The target was an LLM class flavin-dependent oxidoreductase.

Target sequence: MAHPDIPIHLGAIGPQMSTLAGECTRGVLTHPTNTAARYIREVMLGRIAQGARRAQRAGASAELVVAPLYATGRTAGEIRERREKCREQLAINLFTPQYWPTLELFGWRETGERLRQLVRENRRDLLSAQIHDEMLDVLVPTAGWDDLARVLRERFDGLASGICLPLPLDAADDPPSPG

Starting minibinder sequence: MEEYLKALLKVALTLAGIPSEDVEPKIEEAVEALKKKGRLIVNFKDPNRVYIETKDGRRRAFSD

A model of the two together, with the target as the first chain:
């Protein structure tokens, strides 16, 4: 039976992942759905420390690199457009129960259930509407280019050993347009 | 796209406490690497605090 406290990196916890964590600046990497500061503080850090004790690596504790979604841009319109793309991405991630621990922590499990039902009904056009602004507030740092570093530091400094900034997947990603 | 990637590089440098003028000659090279779908990583506990990780998992320190 699998241990319930497996750290979130979209891979399994095994010897290969332990080797990768020790070789370079890599460590435990979060999934976008478990990057809320409250979830990291109240849930993840304790589990990571427990794993380090089990591995008897008192001086080589695993590092936590947070990989959040974020919404940024030059203009308010660009920021808004990228924030809406993040809402869509979260809706797609959160219809799967394995990503619900954050929802449960905040009392939002019903959102996950509704997303699953909409997918079963083939109503993908309604998924993003289920993601409330409060969910974006805790999962999607939002700021213009000049403020994003400050917002990220305020949220994650002292909680994470590093930050991974996901980049656009291809050159076809355009800046958000006003609309 | 390129302007957005430059902005993200500056965010990472600011997070790491690296003045952007210290690495100005490397910015265009870093942008080209990021266009190939790399990941930008800031590690607060490493002297080479900003990395570009390529899809094959290899990392190059940006500030080196």
């Amino acid at each position: 039976m699998a241990h319930p406290d497996i750290p979130i990196h979209l891979g399994a916890i095994g010897p290969q992942m332990s080797t990768l964590a020790g070789e370079c600046t890599r460590g435990v990497l979060t999934h976008p759905t478990n990057t809320a500061a409250r979830y990291i503080r109240e849930v993840m850090l304790g589990r990571i420390a427990q794993g380090a004790r089990r591995a008897q690596r008192a001086g080589a504790s695993a590092e936590l690199v947070v990989a959040p979604l974020y919404a940024t841009g030059r203009t308010a319109g660009e920021i808004r457009e990228r924030r809406e793309k993040c809402r869509e991405q979260l809706a797609i991630n959160l219809f799967t129960p394995q990503y619900w621990p954050t929802l449960e922590l905040f009392g939002w499990r019903e959102t996950g259930e509704r997303l699953r039902q909409l997918v079963r009904e083939n109503r993908r056009d309604l998924l993003s509407a289920q993601i409330h602004d409060e969910m974006l507030d805790v999962l999607v740092p939002t700021a213009g280019w000049d403020d994003l570093a400050r917002v990220l530091r305020e949220r994650f400094d002292g909680l994470a050993s590093g930050i991974c900034l996901p980049l656009p997947l291809d050159a076809a990603d355009d800046p958000p347009s006003p609309g | 796209m390129e302007e957005y990637l430059k902005a993200l590089l500056k965010v990472a440098l600011t997070l790491a406490g690296i003045p952007s003028e210290d690495v100005e000659p490397k910015i265009e090279e870093a942008v080209e690497a990021l266009k190939k779908k790399g990941r930008l990583i800031v590690n607060f506990k490493d002297p080479n605090r900003v990395y570009i990780e390529t899809k094959d998992g290899r990392r190059r320190a940006f500030s080196d």

None of these binders was made or assayed; all structures and binding effects are predictions.

## Mutant 1

The binder received isoleucine in place of Leu40, whose backbone hydrogen-bonded to target Leu165, and phenylalanine in place of Ile41, which touched target Cys164. The binder bearing both was predicted to bind better than the starting design and became the reference, the basis for further substitutions. The backbone bond persisted, and Phe41 additionally reached target Val65, suggesting that its ring covered more hydrophobic surface.

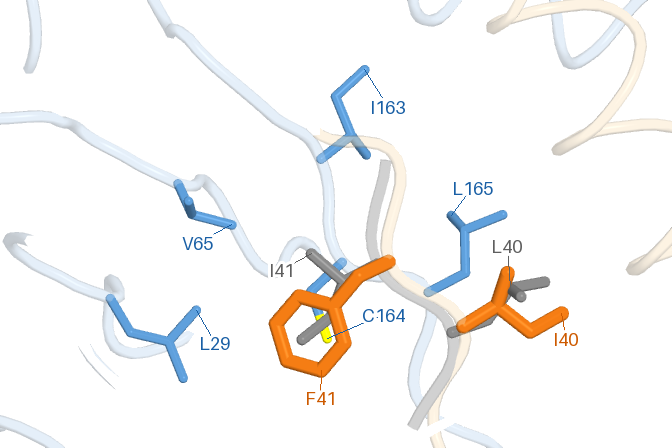
Phenylalanine at 41 and isoleucine at 40 near target Val65 and Leu165, with old side chains gray, new ones orange and target residues blue. These views use one predicted model apiece and draw its polar contacts as dashes; some don't hold up in repeat predictions, and the text doesn't count them.

## Mutant 2

This mutant carried tyrosine in place of Met1, glutamate in place of Arg39 and lysine in place of Arg59. Met1 had touched target Ala172, and Arg39 target Cys164 and Pro166. Its predicted binding was weaker than that of the reference. Tyr1 met target Ala171 instead, and the shorter Glu39 lost Pro166, but neither change was tested alone.

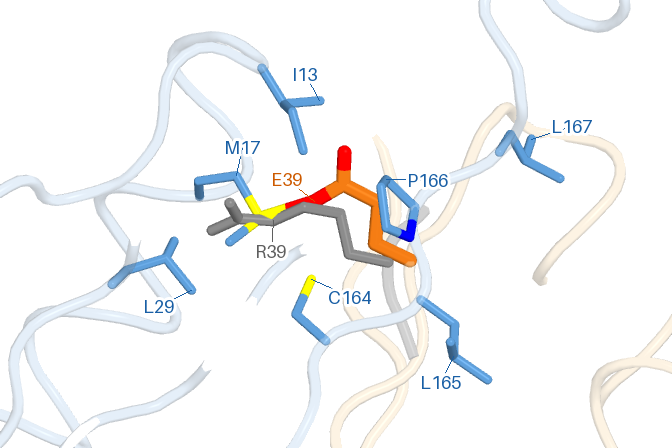
Glutamate at 39 near target Cys164 and Pro166.

## Mutant 3

Valine was introduced in place of Ala7, isoleucine in place of Val11 and leucine in place of Lys37. Ala7 had rested against target Trp145, and Val11 against target Leu148 and Ala149. As a result of the substitutions, much predicted affinity was lost. Both helix positions kept their partners, so the contacts offered no clear explanation.

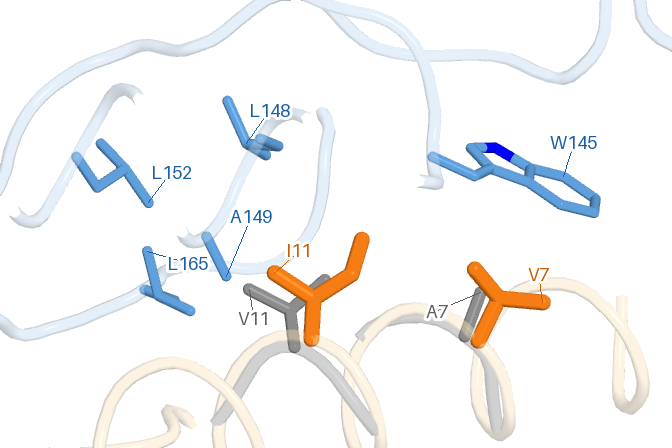
Isoleucine at 11 and valine at 7 near target Trp145 and Leu148.

## Mutant 4

Leucine in place of Ala30 and isoleucine in place of Arg60 changed two residues without lasting target contacts. The pair was computed to be highly favorable for binding, and this mutant became the reference. Neither new residue engaged the target, although binder Arg49 gained a salt bridge to target Glu63. Better packing within the binder may have helped indirectly.

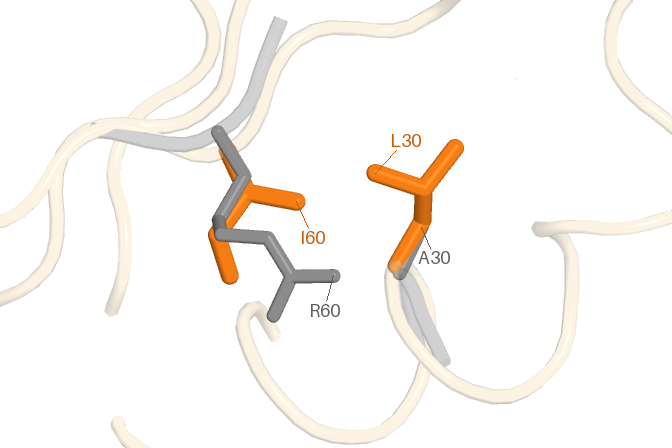
Leucine at 30 and isoleucine at 60, with no target residue close enough to draw.

## Mutant 5

The binder took leucine in place of Val11, beside target Leu148 and Ala149, and tyrosine in place of Arg59, beside target Arg26. With these substitutions, predicted affinity slipped. Leu11 also reached target Leu152 and Leu165, while Tyr59 met target Ile6. The added contacts at 11 may have reflected crowding in a site sized for valine.

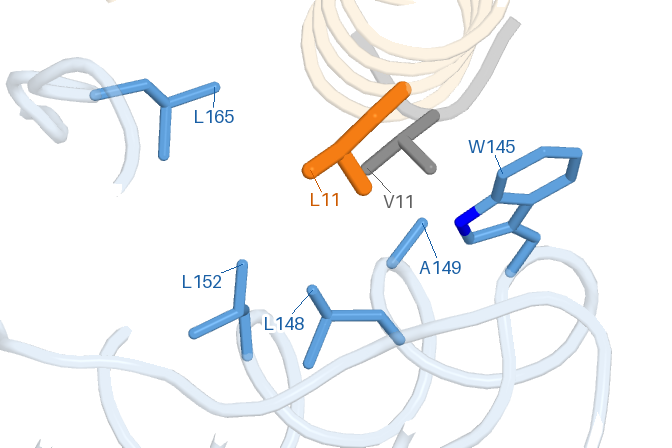
Leucine at 11 near target Leu148, Leu152 and Leu165.

## Mutant 6

Glutamine stood in place of Ile40, the backbone partner of target Leu165, and asparagine in place of Phe44, which lay against target Phe156, Asp157 and Ala160 through Ile163. This binder was predicted to bind far worse than the reference. It docked differently, with neither new residue in steady contact. Polar amides probably could not replace the hydrophobic side chains supporting the strand and adjoining loop.

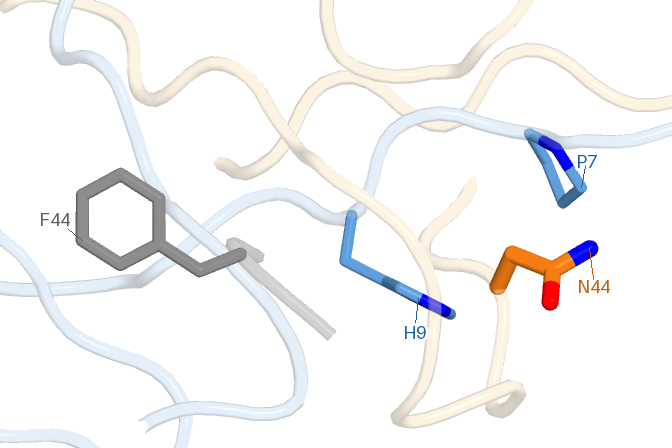
Asparagine at 44 with target Pro7 and His9, the old binder overlaid on the new pose.

## Mutant 7

The substitutions were proline in place of Leu8, tyrosine in place of Phe41 and glutamate in place of Arg49. The original residues had contacted target Tyr70, Val65 with Cys164, and Glu63, respectively. Modelled binding was far weaker than that of the reference. The binder shifted, Tyr41 lost target Cys164, and the Glu63 salt bridge disappeared. Proline may have distorted the first helix, and Glu49 may have been repelled by target Glu63.

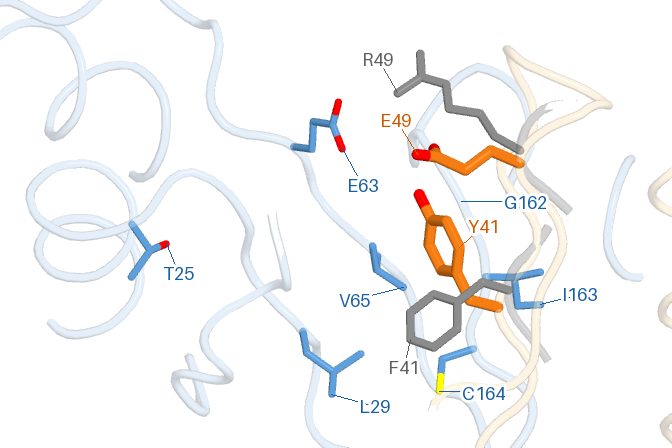
Tyrosine at 41 and glutamate at 49 with target Val65 and Glu63.

## Mutant 8

Proline in place of Leu8, which touched target Tyr70, was paired with lysine in place of Tyr51, which grazed target Arg26. A large loss of predicted affinity resulted. The binder could not be placed reliably, leaving its contacts unknown. Helix disruption was again plausible, since proline lacks a backbone amide hydrogen.

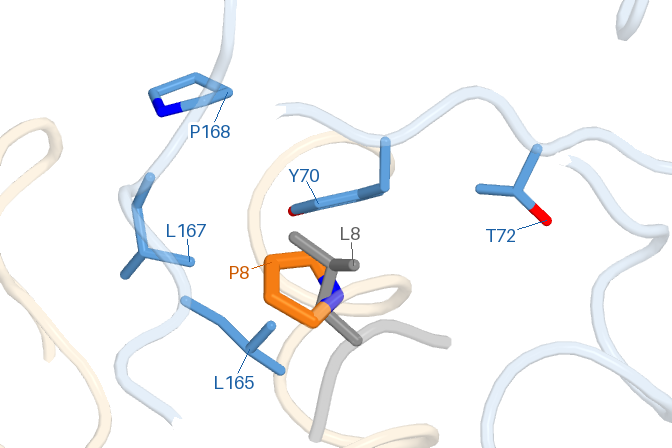
Proline at 8 with target Tyr70 and Leu167.

## Mutant 9

Asparagine in place of Leu8 and histidine in place of Arg49 altered the partners of target Tyr70 and Glu63. The combination was predicted to be strongly unfavorable for binding. Asn8 hydrogen-bonded to target Tyr70 and touched target Pro168, while His49 made no lasting contact. The new bond probably did not offset losing a hydrophobic side chain and the Glu63 salt bridge.

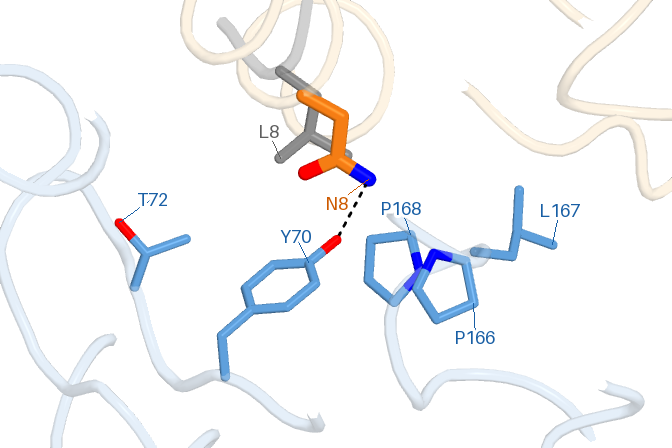
Asparagine at 8 near target Tyr70 and Pro168.

## Mutant 10

The binder received alanine in place of Leu5, arginine in place of Ala7 and lysine in place of Asp22. Leu5 had brushed target Leu167, Ala7 had touched target Trp145, and Asp22 had no steady partner. Here predicted affinity climbed, and this mutant became the reference. Arg7 kept the Trp145 contact despite lying near the like-charged target Arg74. Binder Tyr4 gained a hydrogen bond to target Arg82, and binder Leu8 exchanged target Tyr70 for Trp145 and Leu165, suggesting a better-seated helix.

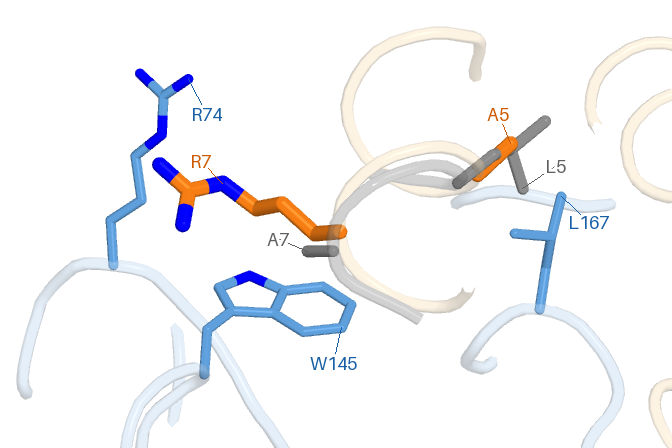
Arginine at 7 and alanine at 5 near target Arg74, Trp145 and Leu167.

## Mutant 11

Glutamate in place of Arg39, which lay on target Cys164 and Pro166, accompanied valine in place of Ile40, the backbone partner of target Leu165. This binder was expected to bind about as well as the reference, which was retained. All those contacts survived. Valine apparently preserved the aliphatic character of position 40, and position 39 did not seem to require a positive charge.

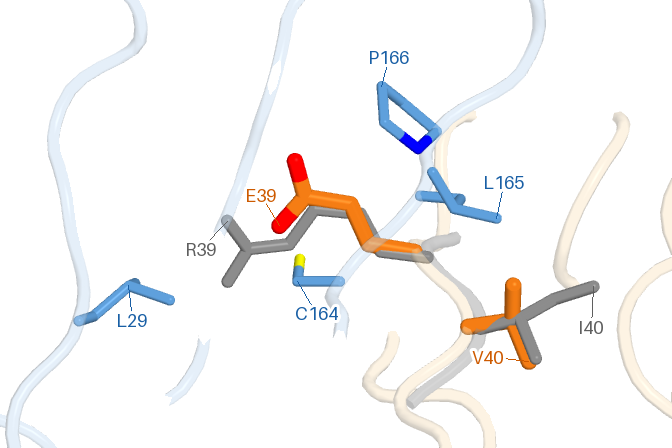
Glutamate at 39 and valine at 40 near target Cys164, Leu165 and Pro166.

## Mutant 12

Phenylalanine was introduced in place of both Met1, beside target Leu167 and Ala172, and Val11, beside target Trp145, Leu148 and Ala149. Predicted binding was far weaker than that of the reference. Phe1 traded target Ala172 for Ala171, Phe11 kept only target Leu148, and binder Leu8 lost target Trp145. The ring at 11 was probably too bulky.

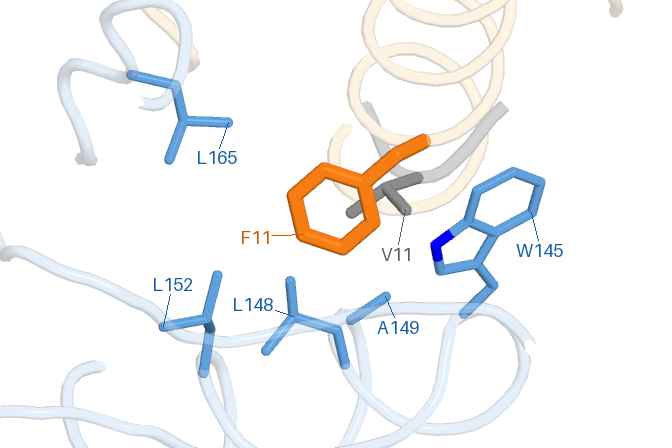
Phenylalanine at 11 with target Trp145, Leu148 and Ala149.

## Mutant 13

The binder's first strand took leucine in place of Arg39, methionine in place of Val42 and serine in place of Asn43. Arg39 had contacted target Cys164 and Pro166, Val42 had paired with target Ile163, and Asn43 had skimmed target Ser161 and Gly162. As a result, much computed affinity was lost. The binder shifted but kept these contacts, leaving the cause unresolved.

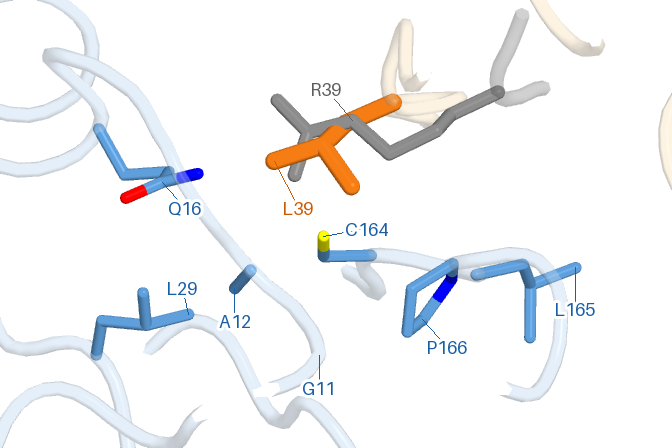
Leucine at 39 near target Cys164 and Pro166.

## Mutant 14

Valine in place of Thr14, which touched target Ala149, came with histidine in place of Ile40, which paired with target Leu165. Together they were predicted to be very unfavorable for binding. Both contacts remained, but binder Tyr4 lost its hydrogen bond to target Arg82, and binder Leu15 its packing against target Arg153. A polar ring may have fitted position 40 poorly.

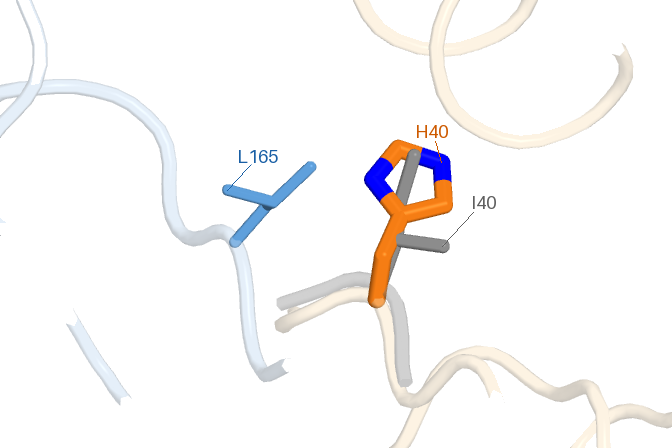
Histidine at 40 near target Leu165.

## Mutant 15

Glutamate in place of Ile40 and tyrosine in place of Arg49 changed the partners of target Leu165 and Glu63. With both present, modelled affinity fell sharply. The binder shifted and lost both interactions, while the Tyr49 backbone bonded to target Ser161 and Ile163. A charge at 40 may have upset the strand pairing, although the missing salt bridge could also have mattered.

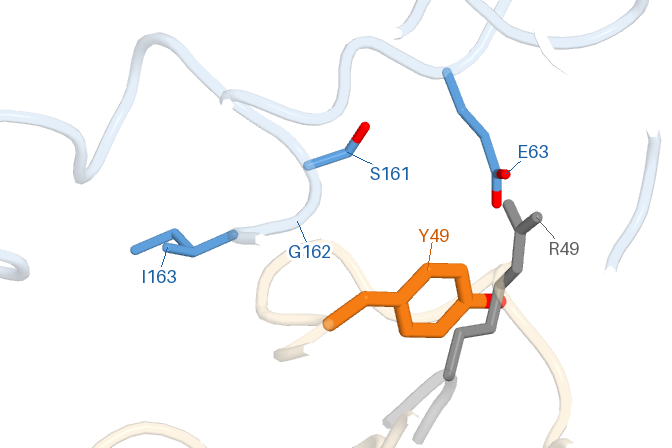
Tyrosine at 49 with target Glu63, Ser161 and Ile163, the old binder overlaid on the new pose.

## Mutant 16

Tryptophan stood in place of Leu15, which nestled against target Ala149, Leu152 and Arg153, and phenylalanine in place of Ile40, opposite target Leu165. The binder bearing them was predicted to bind far worse than the reference. Trp15 touched only target Arg153 and Ile163, while Phe40 kept the backbone bond. Either ring may have exceeded the available space.

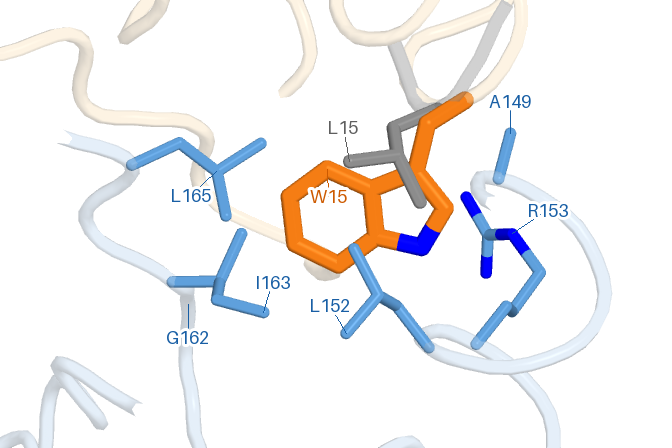
Tryptophan at 15 with target Leu152, Arg153 and Ile163.

## Mutant 17

This mutant carried asparagine in place of Arg7, near target Trp145 and Arg74, and methionine in place of Lys35, which grazed target Leu167. Its predicted binding was roughly on par with that of the reference, which was kept. Asn7 still touched target Trp145, but binder Tyr4 left target Arg82. Relief of charge repulsion may have balanced that loss.

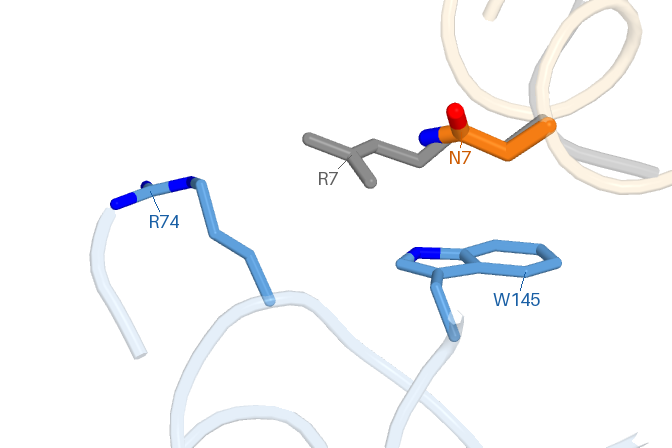
Asparagine at 7 with target Arg74 and Trp145.

## Mutant 18

The binder received isoleucine in place of Ala5, tyrosine in place of Leu8 and leucine in place of Arg39. Leu8 had contacted target Trp145, Leu165 and Leu167, and Arg39 target Cys164 and Pro166. As a result of these substitutions, predicted affinity was lost. Tyr8 added hydrogen bonds to the backbone of target Leu165 and Leu167, but the binder shifted, perhaps to accommodate the ring.

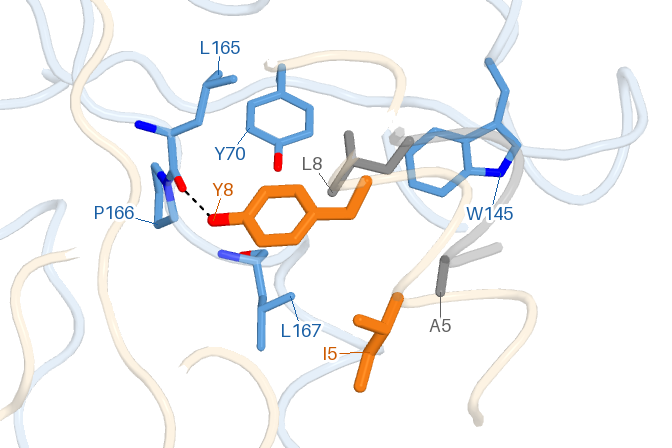
Tyrosine at 8 and isoleucine at 5 with target Trp145, Leu165 and Leu167.

## Final design and target preferences

Mutant 10 was the best design overall, with predicted binding far stronger than at the start. It combined Ala5, Arg7, Lys22, Leu30, Ile40, Phe41 and Ile60.

Final sequence: MEEYAKRLLKVALTLAGIPSEKVEPKIEELVEALKKKGRIFVNFKDPNRVYIETKDGRRIAFSD

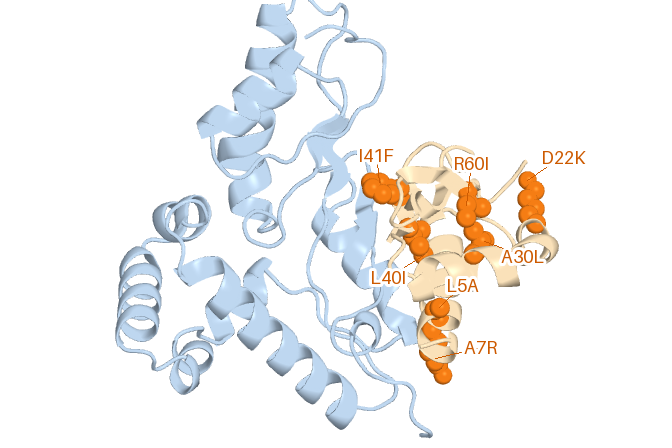
The final complex, with the target pale blue, the binder pale orange and side chains differing from the start as orange spheres.

Because substitutions always came in groups, preferences at single positions remained inferences. The predictions favored a binder helix presenting Leu8, Val11 and Leu15 to the hydrophobic patch around target Trp145, Leu148 and Leu152, with binder Tyr4 beside target Arg82. They also favored a strand pairing with target Ile163 and Leu165, carrying isoleucine or valine at 40, phenylalanine at 41 and valine at 42. Beyond it, binder Phe44 covered the target loop around Ser161, and binder Arg49 paired with target Glu63.

Binder positions 7 and 39 tolerated some variation, and hydrophobic residues at 30 and 60 appeared to help from outside the interface. The predictions disfavored designs with larger residues at 11 or 15; proline, asparagine or tyrosine at 8; polar, charged or aromatic residues at 40; or the loss of Phe44 or Arg49.